# Nanobody substitutions at the surface of a RelE/ParE toxin

Our target was a RelE/ParE family toxin from a type II toxin-antitoxin system of an unclassified Xenorhabdus.

Target sequence: MPSIIWLRSALHDVERIHRFWKQRDTAIASRAVSVIRQGVKLLLKHPQSGRPAEGFESEYCELLIDFGDSGFMILYRYDGKQVSIINVKHQRELGY

Starting nanobody: QVQLVESGGGLVQAGDSLRLSCAASGRTSRFYAIGWFRQALGKEREFVAVILTGFDETYYTDSVKGRFTISRDNAKNTVYLQMNSLKPEDTAVYYCARDKNGLNENYPSPSVYAYWGQGTQVTVSS

Here is the predicted structure of the unmutated complex.
């Protein structure tokens, strides 16, 4: 199984997403963080579960995570040994 | 810029309980690994327990599962290790440790941690 490293940018994104949902409901905010965490854990067993990231080199992938009627996109890089979590965005956010 | 200070060590008898504290100072992010390692005389430093803050996940080495509990008080910026049913084999210097920037999920490895406390001695007599 690969090693997983969260870059600061990805952790900052998760905190931003948590703050967004906390304004609406603390339980929903916690659930958002949990589904993102569970998606990242999937990469331990299946590091190639994401699709190729559009506009990036071949090692870069996107993992889509369902969340109610919407979802999150996780940008990560897999070099065959290590998964680096780069960014997390809500599906309706532009770019990384 | 992160400082960690352990306290709560001491001499106890087998079967006793002890609670260790790790007071953190300096800037903290929401997401990091902070936990406990221990080193018995003549042995290498070994992983005991960790909390992945923000995700609120805890992990333990097998020999302490069911006896030790790691927890965190966010208001006091303090991490605790509650040690129950202590055994002579638990005798060691206990170190608090925190990872650097980002989060490396290889938390059992000491090499992941950039900040270490001075250690607190726990001695469990028969």
């Amino acid at each position: 199984m690969p090693s997983i490293i969260w870059l600061r940018s990805a952790l900052h994104d998760v905190e931003r997403i948590h703050r967004f949902w906390k304004q609406r409901d603390t339980a929903i905010a916690s659930r958002a963080v949990s589904v993102i965490r569970q998606g990242v854990k999937l990469l331990l067993k299946h590091p190639q579960s994401g699709r190729p990231a559009e506009g990036f080199e071949s090692e870069y992938c996107e993992l889509l995570i369902d969340f109610g009627d919407s979802g999150f996109m996780i940008l990560y890089r897999y070099d065959g040994k290590q998964v680096s979590i780069i960014n997390v965005k809500h599906q309706r956010e532009l770019g990384y | 810029q992160v400082q960690l200070v352990e306290s709560g060590g001491g001499l106890v008898q087998a079967g006793d309980s002890l609670r260790l504290s790790c007071a953190a100072s300096g800037r903290t992010s929401r997401f990091y690994a902070i936990g406990w390692f221990r080193q018995a005389l003549g042995k290498e430093r070994e992983f005991v327990a960790v909390i992945l803050t923000g995700f609120d996940e805890t992990y333990y080495t097998d020999s302490v599962k069911g006896r030790f509990t790691i927890s965190r008080d966010n208001a006091k910026n303090t991490v605790y290790l509650q040690m129950n049913s202590l055994k002579p084999e638990d005798t060691a210097v206990y170190y608090c440790a925190r990872d650097k920037n980002g989060l490396n999920e290889n938390y059992p490895s000491p090499s992941v941690y950039a900040y270490w406390g001075q250690g607190t001695q726990v001695t469990v007599s028969s």

The site on the toxin combined a strand, I4 to W6, the loop residue L7, and a helical surface including R8, L11, V14, E15, H18, V33, R37 and K41. Numbering ran sequentially along each chain. All structures were computed, and every verdict on binding was a prediction from them rather than a measurement.

In our first lead, CDR1 residue R30 rested against target E15, and F31 against target L11, V14 and E15. From CDR2, F55 touched target W6, V33 and R37, while E57 paired with target R37 and K41. CDR3 laid L103, N104 and E105 along the toxin's strand.

## E57→Y

We begin with E57→Y, which was predicted to impair binding severely. The glutamate had formed salt bridges with target R37 and K41, and the tyrosine mutant had no reliable pose. A neutral ring probably could not replace a negative charge beside these basic residues.

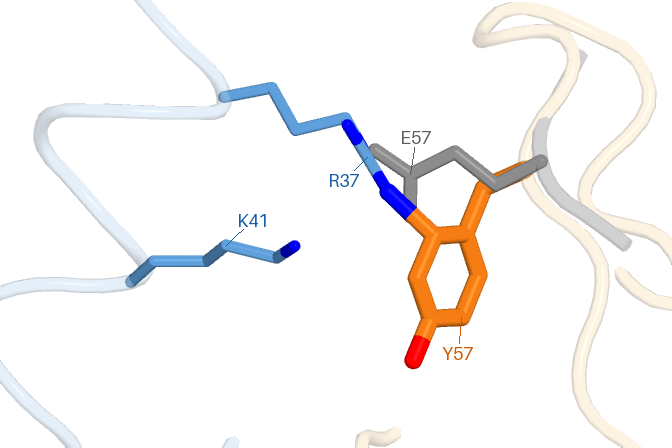
E57→Y beside target R37 and K41, with the old side chain gray, the new one orange and target residues blue. The close-ups each come from a single predicted structure, whose polar contacts are dashed; the discussion ignores those that don't recur across predictions.

## E105→W

E105→W came out far behind in the prediction. Besides its backbone hydrogen bond to target I4, E105 had leaned on I4 and W6, hydrogen-bonded to W6 and formed a salt bridge with R37. Tryptophan traded the charge for bulk, which may explain why no convincing complex emerged.

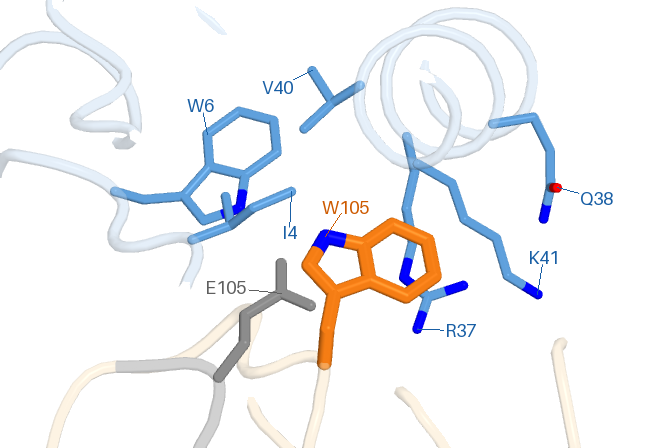
E105→W with target I4, W6, R37, Q38, V40 and K41.

## F55→W + E105→W

The mutant F55→W + E105→W was expected to be a much weaker binder. It enlarged the ring that had lain against target W6, V33 and R37, and could not be placed confidently. Since E105→W had done similar damage alone, the effect of F55→W remained unknown.

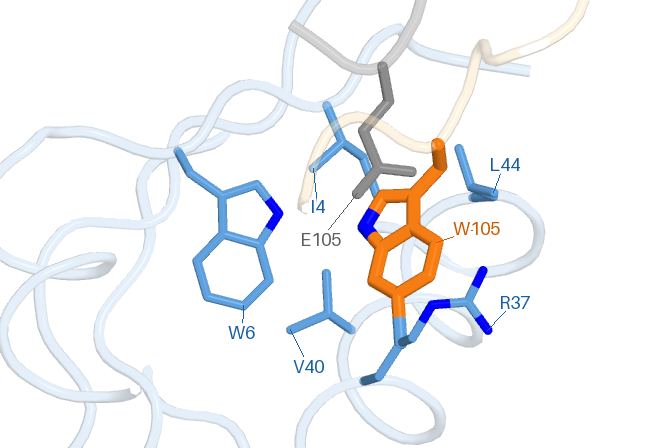
E105→W in the double mutant, with target I4, W6, R37, V40 and L44.

## L52→E + Y59→W

With L52→E + Y59→W, predicted binding was greatly reduced. Both CDR2 residues had only grazed target R37, with Y59 also brushing K41. You might expect another acid to suit that basic patch, but the pose became uncertain, and neither substitution could be singled out.

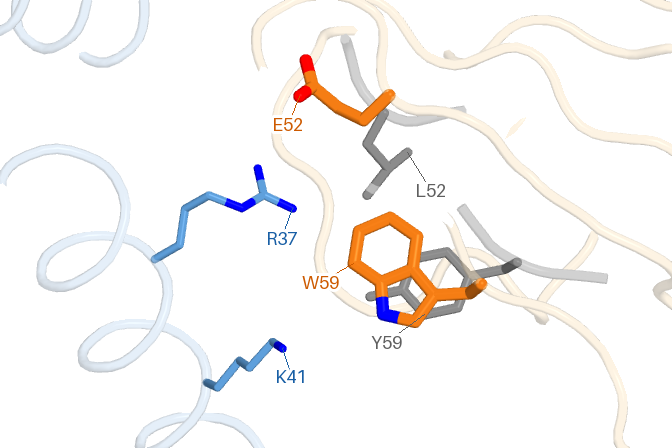
L52→E + Y59→W near target R37 and K41.

## L103→V

In CDR3, L103→V was predicted to impair binding sharply. Valine kept the backbone hydrogen bond and packing with target W6, but neighbouring binder residue N104 lost touch with target I5. Perhaps a shorter side chain, branched close to the backbone, seated the loop less well.

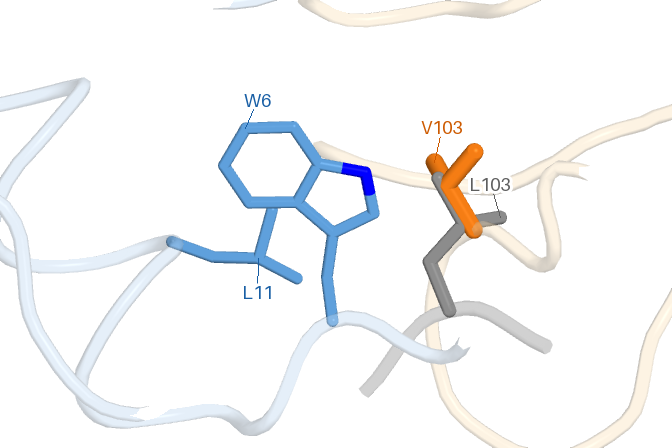
L103→V with target W6 and L11.

## F55→Y + G102→N

Next, F55→Y + G102→N fell far behind the current lead in the prediction. One substitution added a hydroxyl to the ring facing target W6, V33 and R37. The other put an amide where glycine had skimmed target W6, R8 and L11. No dependable pose remained to tell us which mattered.

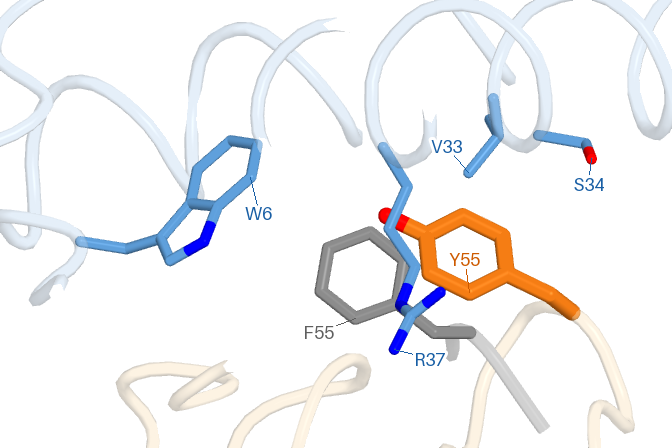
F55→Y with target W6, V33, S34 and R37.

## G102→M

G102→M was expected to give a weaker binder. Methionine replaced glycine's faint contacts with packing against target I5 and L7, so the contacts alone did not explain the loss. The loop may have accommodated a long side chain poorly.

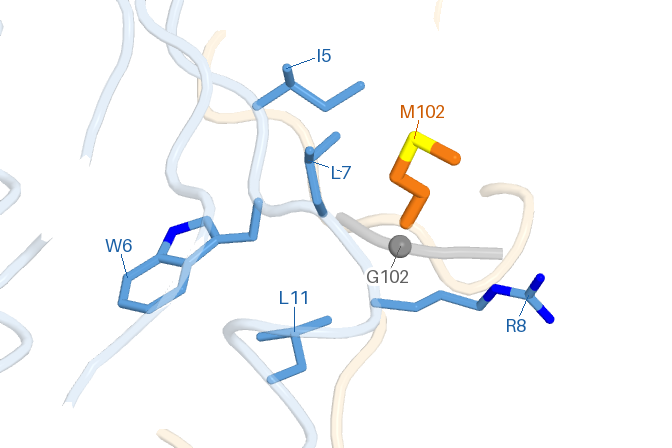
G102→M with target I5, W6, L7, R8 and L11.

## L103→T

Predicted binding was greatly reduced by L103→T. Threonine lost leucine's backbone hydrogen bond and packing with target W6, merely brushing the strand and L11. Further away, binder E57 lost its salt bridge to target K41. Like valine, threonine was short and branched near the backbone, suggesting that leucine's shape mattered.

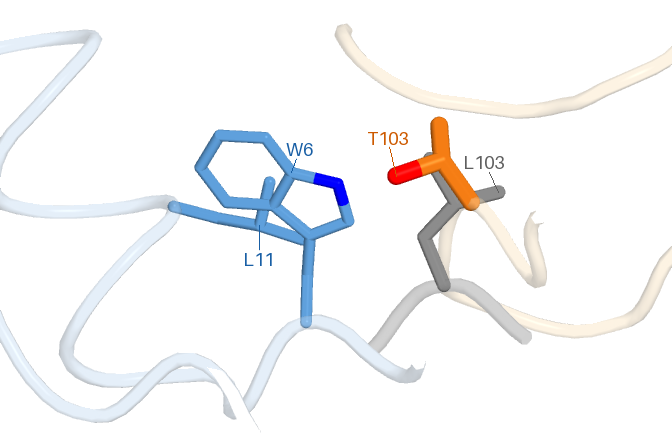
L103→T with target W6 and L11.

## R30→L + G102→A

R30→L + G102→A was predicted to improve binding and became the current lead. Where arginine had simply rested on target E15, leucine touched both E15 and H18, and its backbone hydrogen-bonded to E15. Alanine's methyl group met target I5, and binder F31 gained contact with target V33. Modest nonpolar side chains plausibly fitted these surfaces more snugly, though neither substitution could take the credit alone.

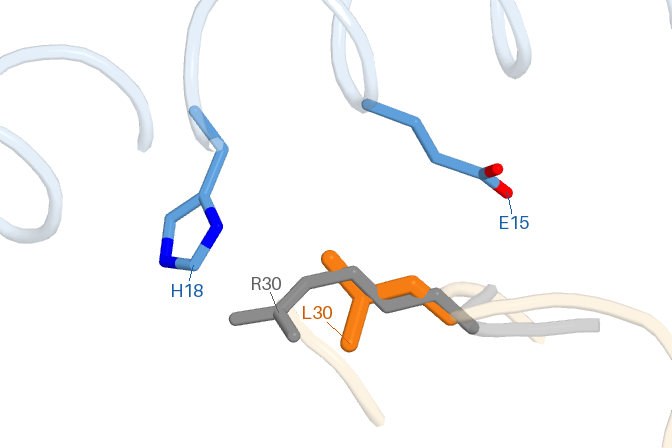
R30→L with target E15 and H18.

## E105→W, with L30 and A102

On this new background, E105→W was predicted to impair binding severely. The glutamate had still engaged target I4, W6 and R37, and replacing it again left no trustworthy pose. The gains elsewhere apparently could not compensate.

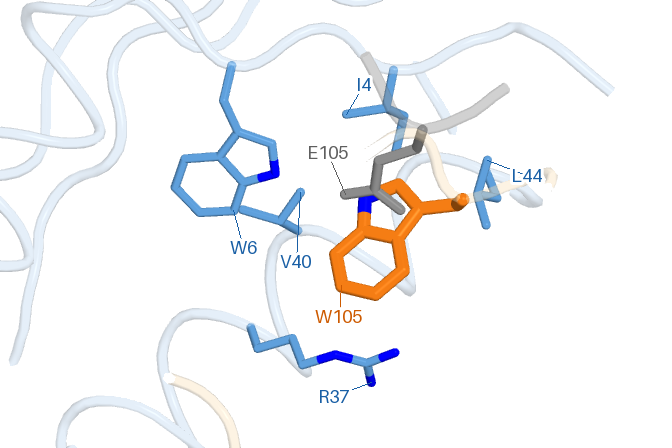
E105→W with target I4, W6, R37, V40 and L44.

## E105→D

E105→D came out behind in the prediction. Aspartate preserved the backbone hydrogen bond to target I4 and the salt bridge with R37, but lost the packing against I4 and W6 and the hydrogen bond to W6. With the charge unchanged, the likely lesson was that glutamate's extra methylene supplied useful reach.

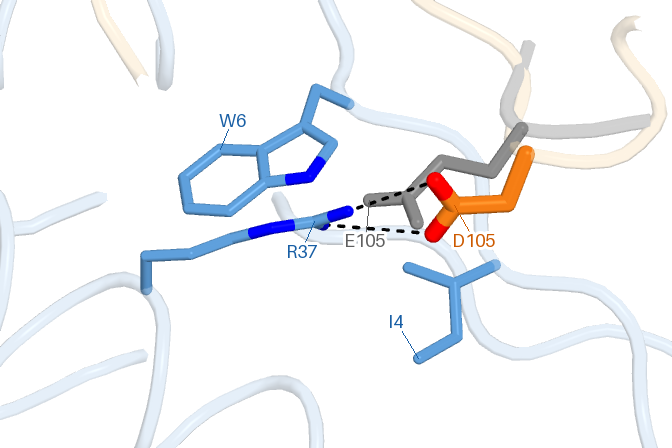
E105→D with target I4, W6 and R37.

## F31→T

Back in CDR1, F31→T reduced predicted binding. Phenylalanine had spanned target L11, V14, E15 and V33, whereas threonine held no lasting contact. The nanobody shifted, bringing its Y32 and F55 onto target L11 and moving its L30 from target E15 to R8. Binder E57 also lost its salt bridge to target K41. A small polar residue seemed a poor anchor on this largely hydrophobic patch.

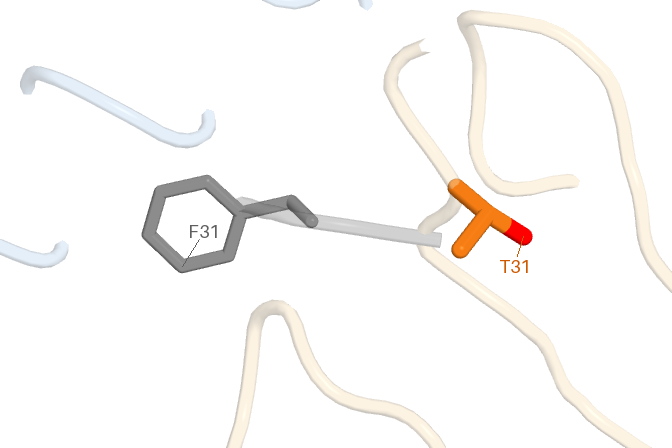
F31→T, with the old binder laid onto the new pose and no target residue close enough to draw.

## A102→F

The A102→F mutant was expected to be a weaker binder. Phenylalanine touched target I5, as alanine had, gaining no new partner for its bulk. The contacts offered no clear cause, but together with methionine this hinted at a preference for small residues.

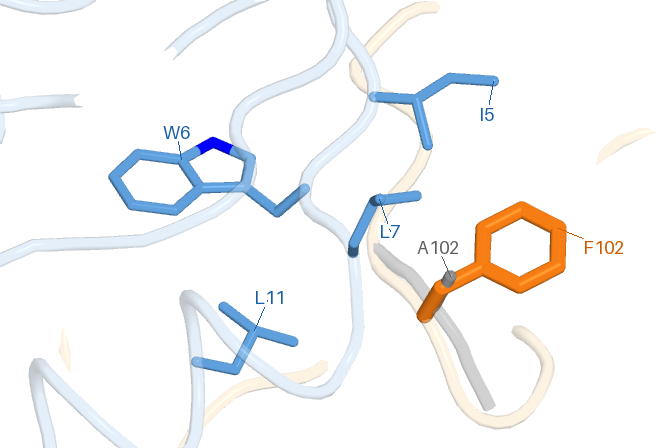
A102→F with target I5, W6, L7 and L11.

## Y59→W + A102→F

Y59→W + A102→F came out far behind in the prediction. Tryptophan only grazed target K41, losing tyrosine's light touch on R37. Phenylalanine now spread across target I5, W6 and L7, yet binder L30 lost its backbone hydrogen bond to target E15. The larger drop than with A102→F alone suggested that Y59→W added a cost in this combination.

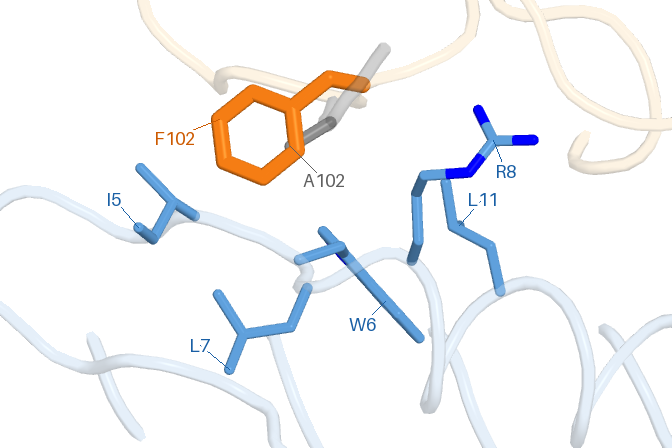
A102→F in the double mutant, with target I5, W6, L7, R8 and L11.

## L30→K

L30→K was predicted to impair binding greatly. Lysine still lay against target E15 but formed no salt bridge, and it lost leucine's backbone hydrogen bond and contact with target H18. Binder F31 also parted from target V33, and binder E57 from target K41. Despite the nearby acid, this position appeared to prefer hydrophobic packing to positive charge.

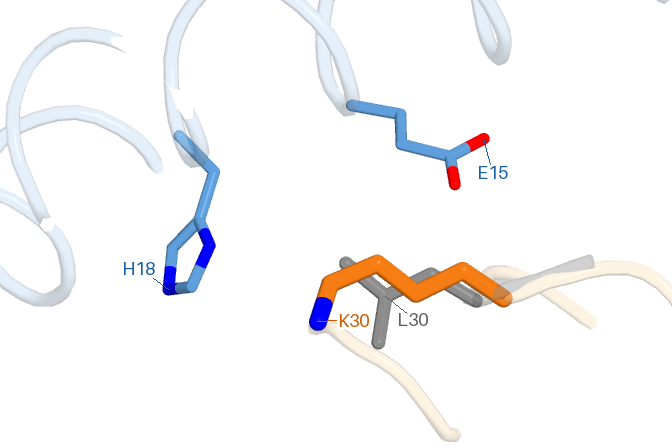
L30→K with target E15 and H18.

## F31→V

F31→V came out ahead in the prediction and became the current lead. Of phenylalanine's target partners, valine kept only L11, and binder L30 lost its backbone hydrogen bond to target E15, so the contacts did not explain the gain. Threonine offered a useful comparison, with nearly the same shape but a hydroxyl in place of a methyl. Being nonpolar probably mattered more here than being large.

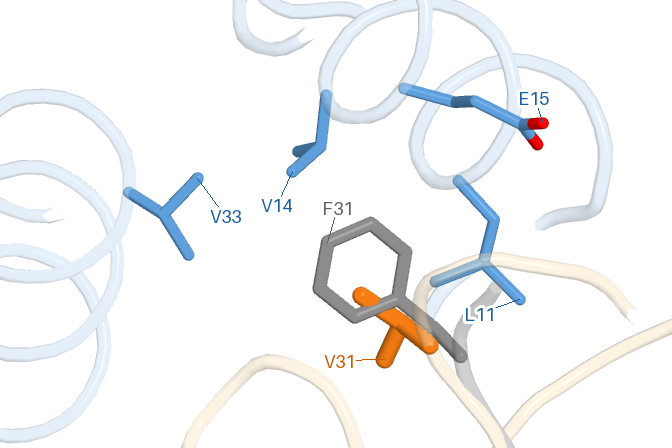
F31→V with target L11, V14, E15 and V33.

## R30→L + F31→V + G102→A

The best design overall carried R30→L + F31→V + G102→A. It had a confidently modelled interface and was expected to be a much stronger binder than the starting nanobody.

Final sequence: QVQLVESGGGLVQAGDSLRLSCAASGRTSLVYAIGWFRQALGKEREFVAVILTGFDETYYTDSVKGRFTISRDNAKNTVYLQMNSLKPEDTAVYYCARDKNALNENYPSPSVYAYWGQGTQVTVSS

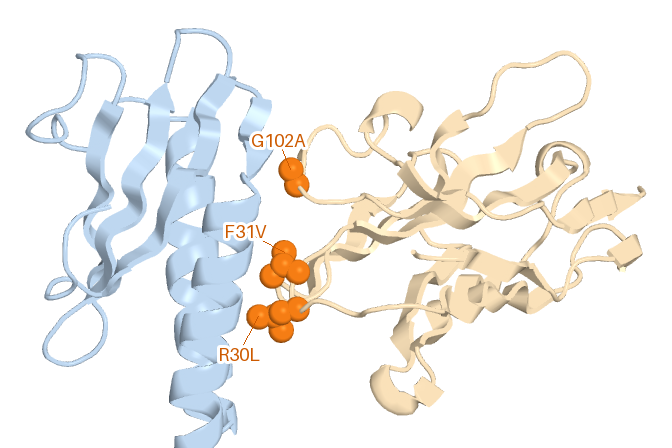
The whole final complex, with the target pale blue, the binder pale orange and the side chains of R30→L + F31→V + G102→A as orange spheres.

So what did this target want? Along its strand, the predictions favored backbone pairing from binder L103 to target W6 and from binder E105 to target I4, with binder N104 against target I5. They preferred leucine at 103, glutamate at 105 to reach both target W6 and R37, and a small residue at 102.

On the helices, they favored aliphatic CDR1 side chains: L30 against target V14, E15 and H18, and V31 against target L11. In CDR2, they favored acidic E57 facing target R37 and K41. Binder F55 stayed against target W6, V33 and R37, although it was never varied alone.

The predictions argued against lysine at binder position 30, threonine at 31, tyrosine at 57, bulk at 102 and probably 59, short branched residues at 103, and either aspartate or tryptophan at 105.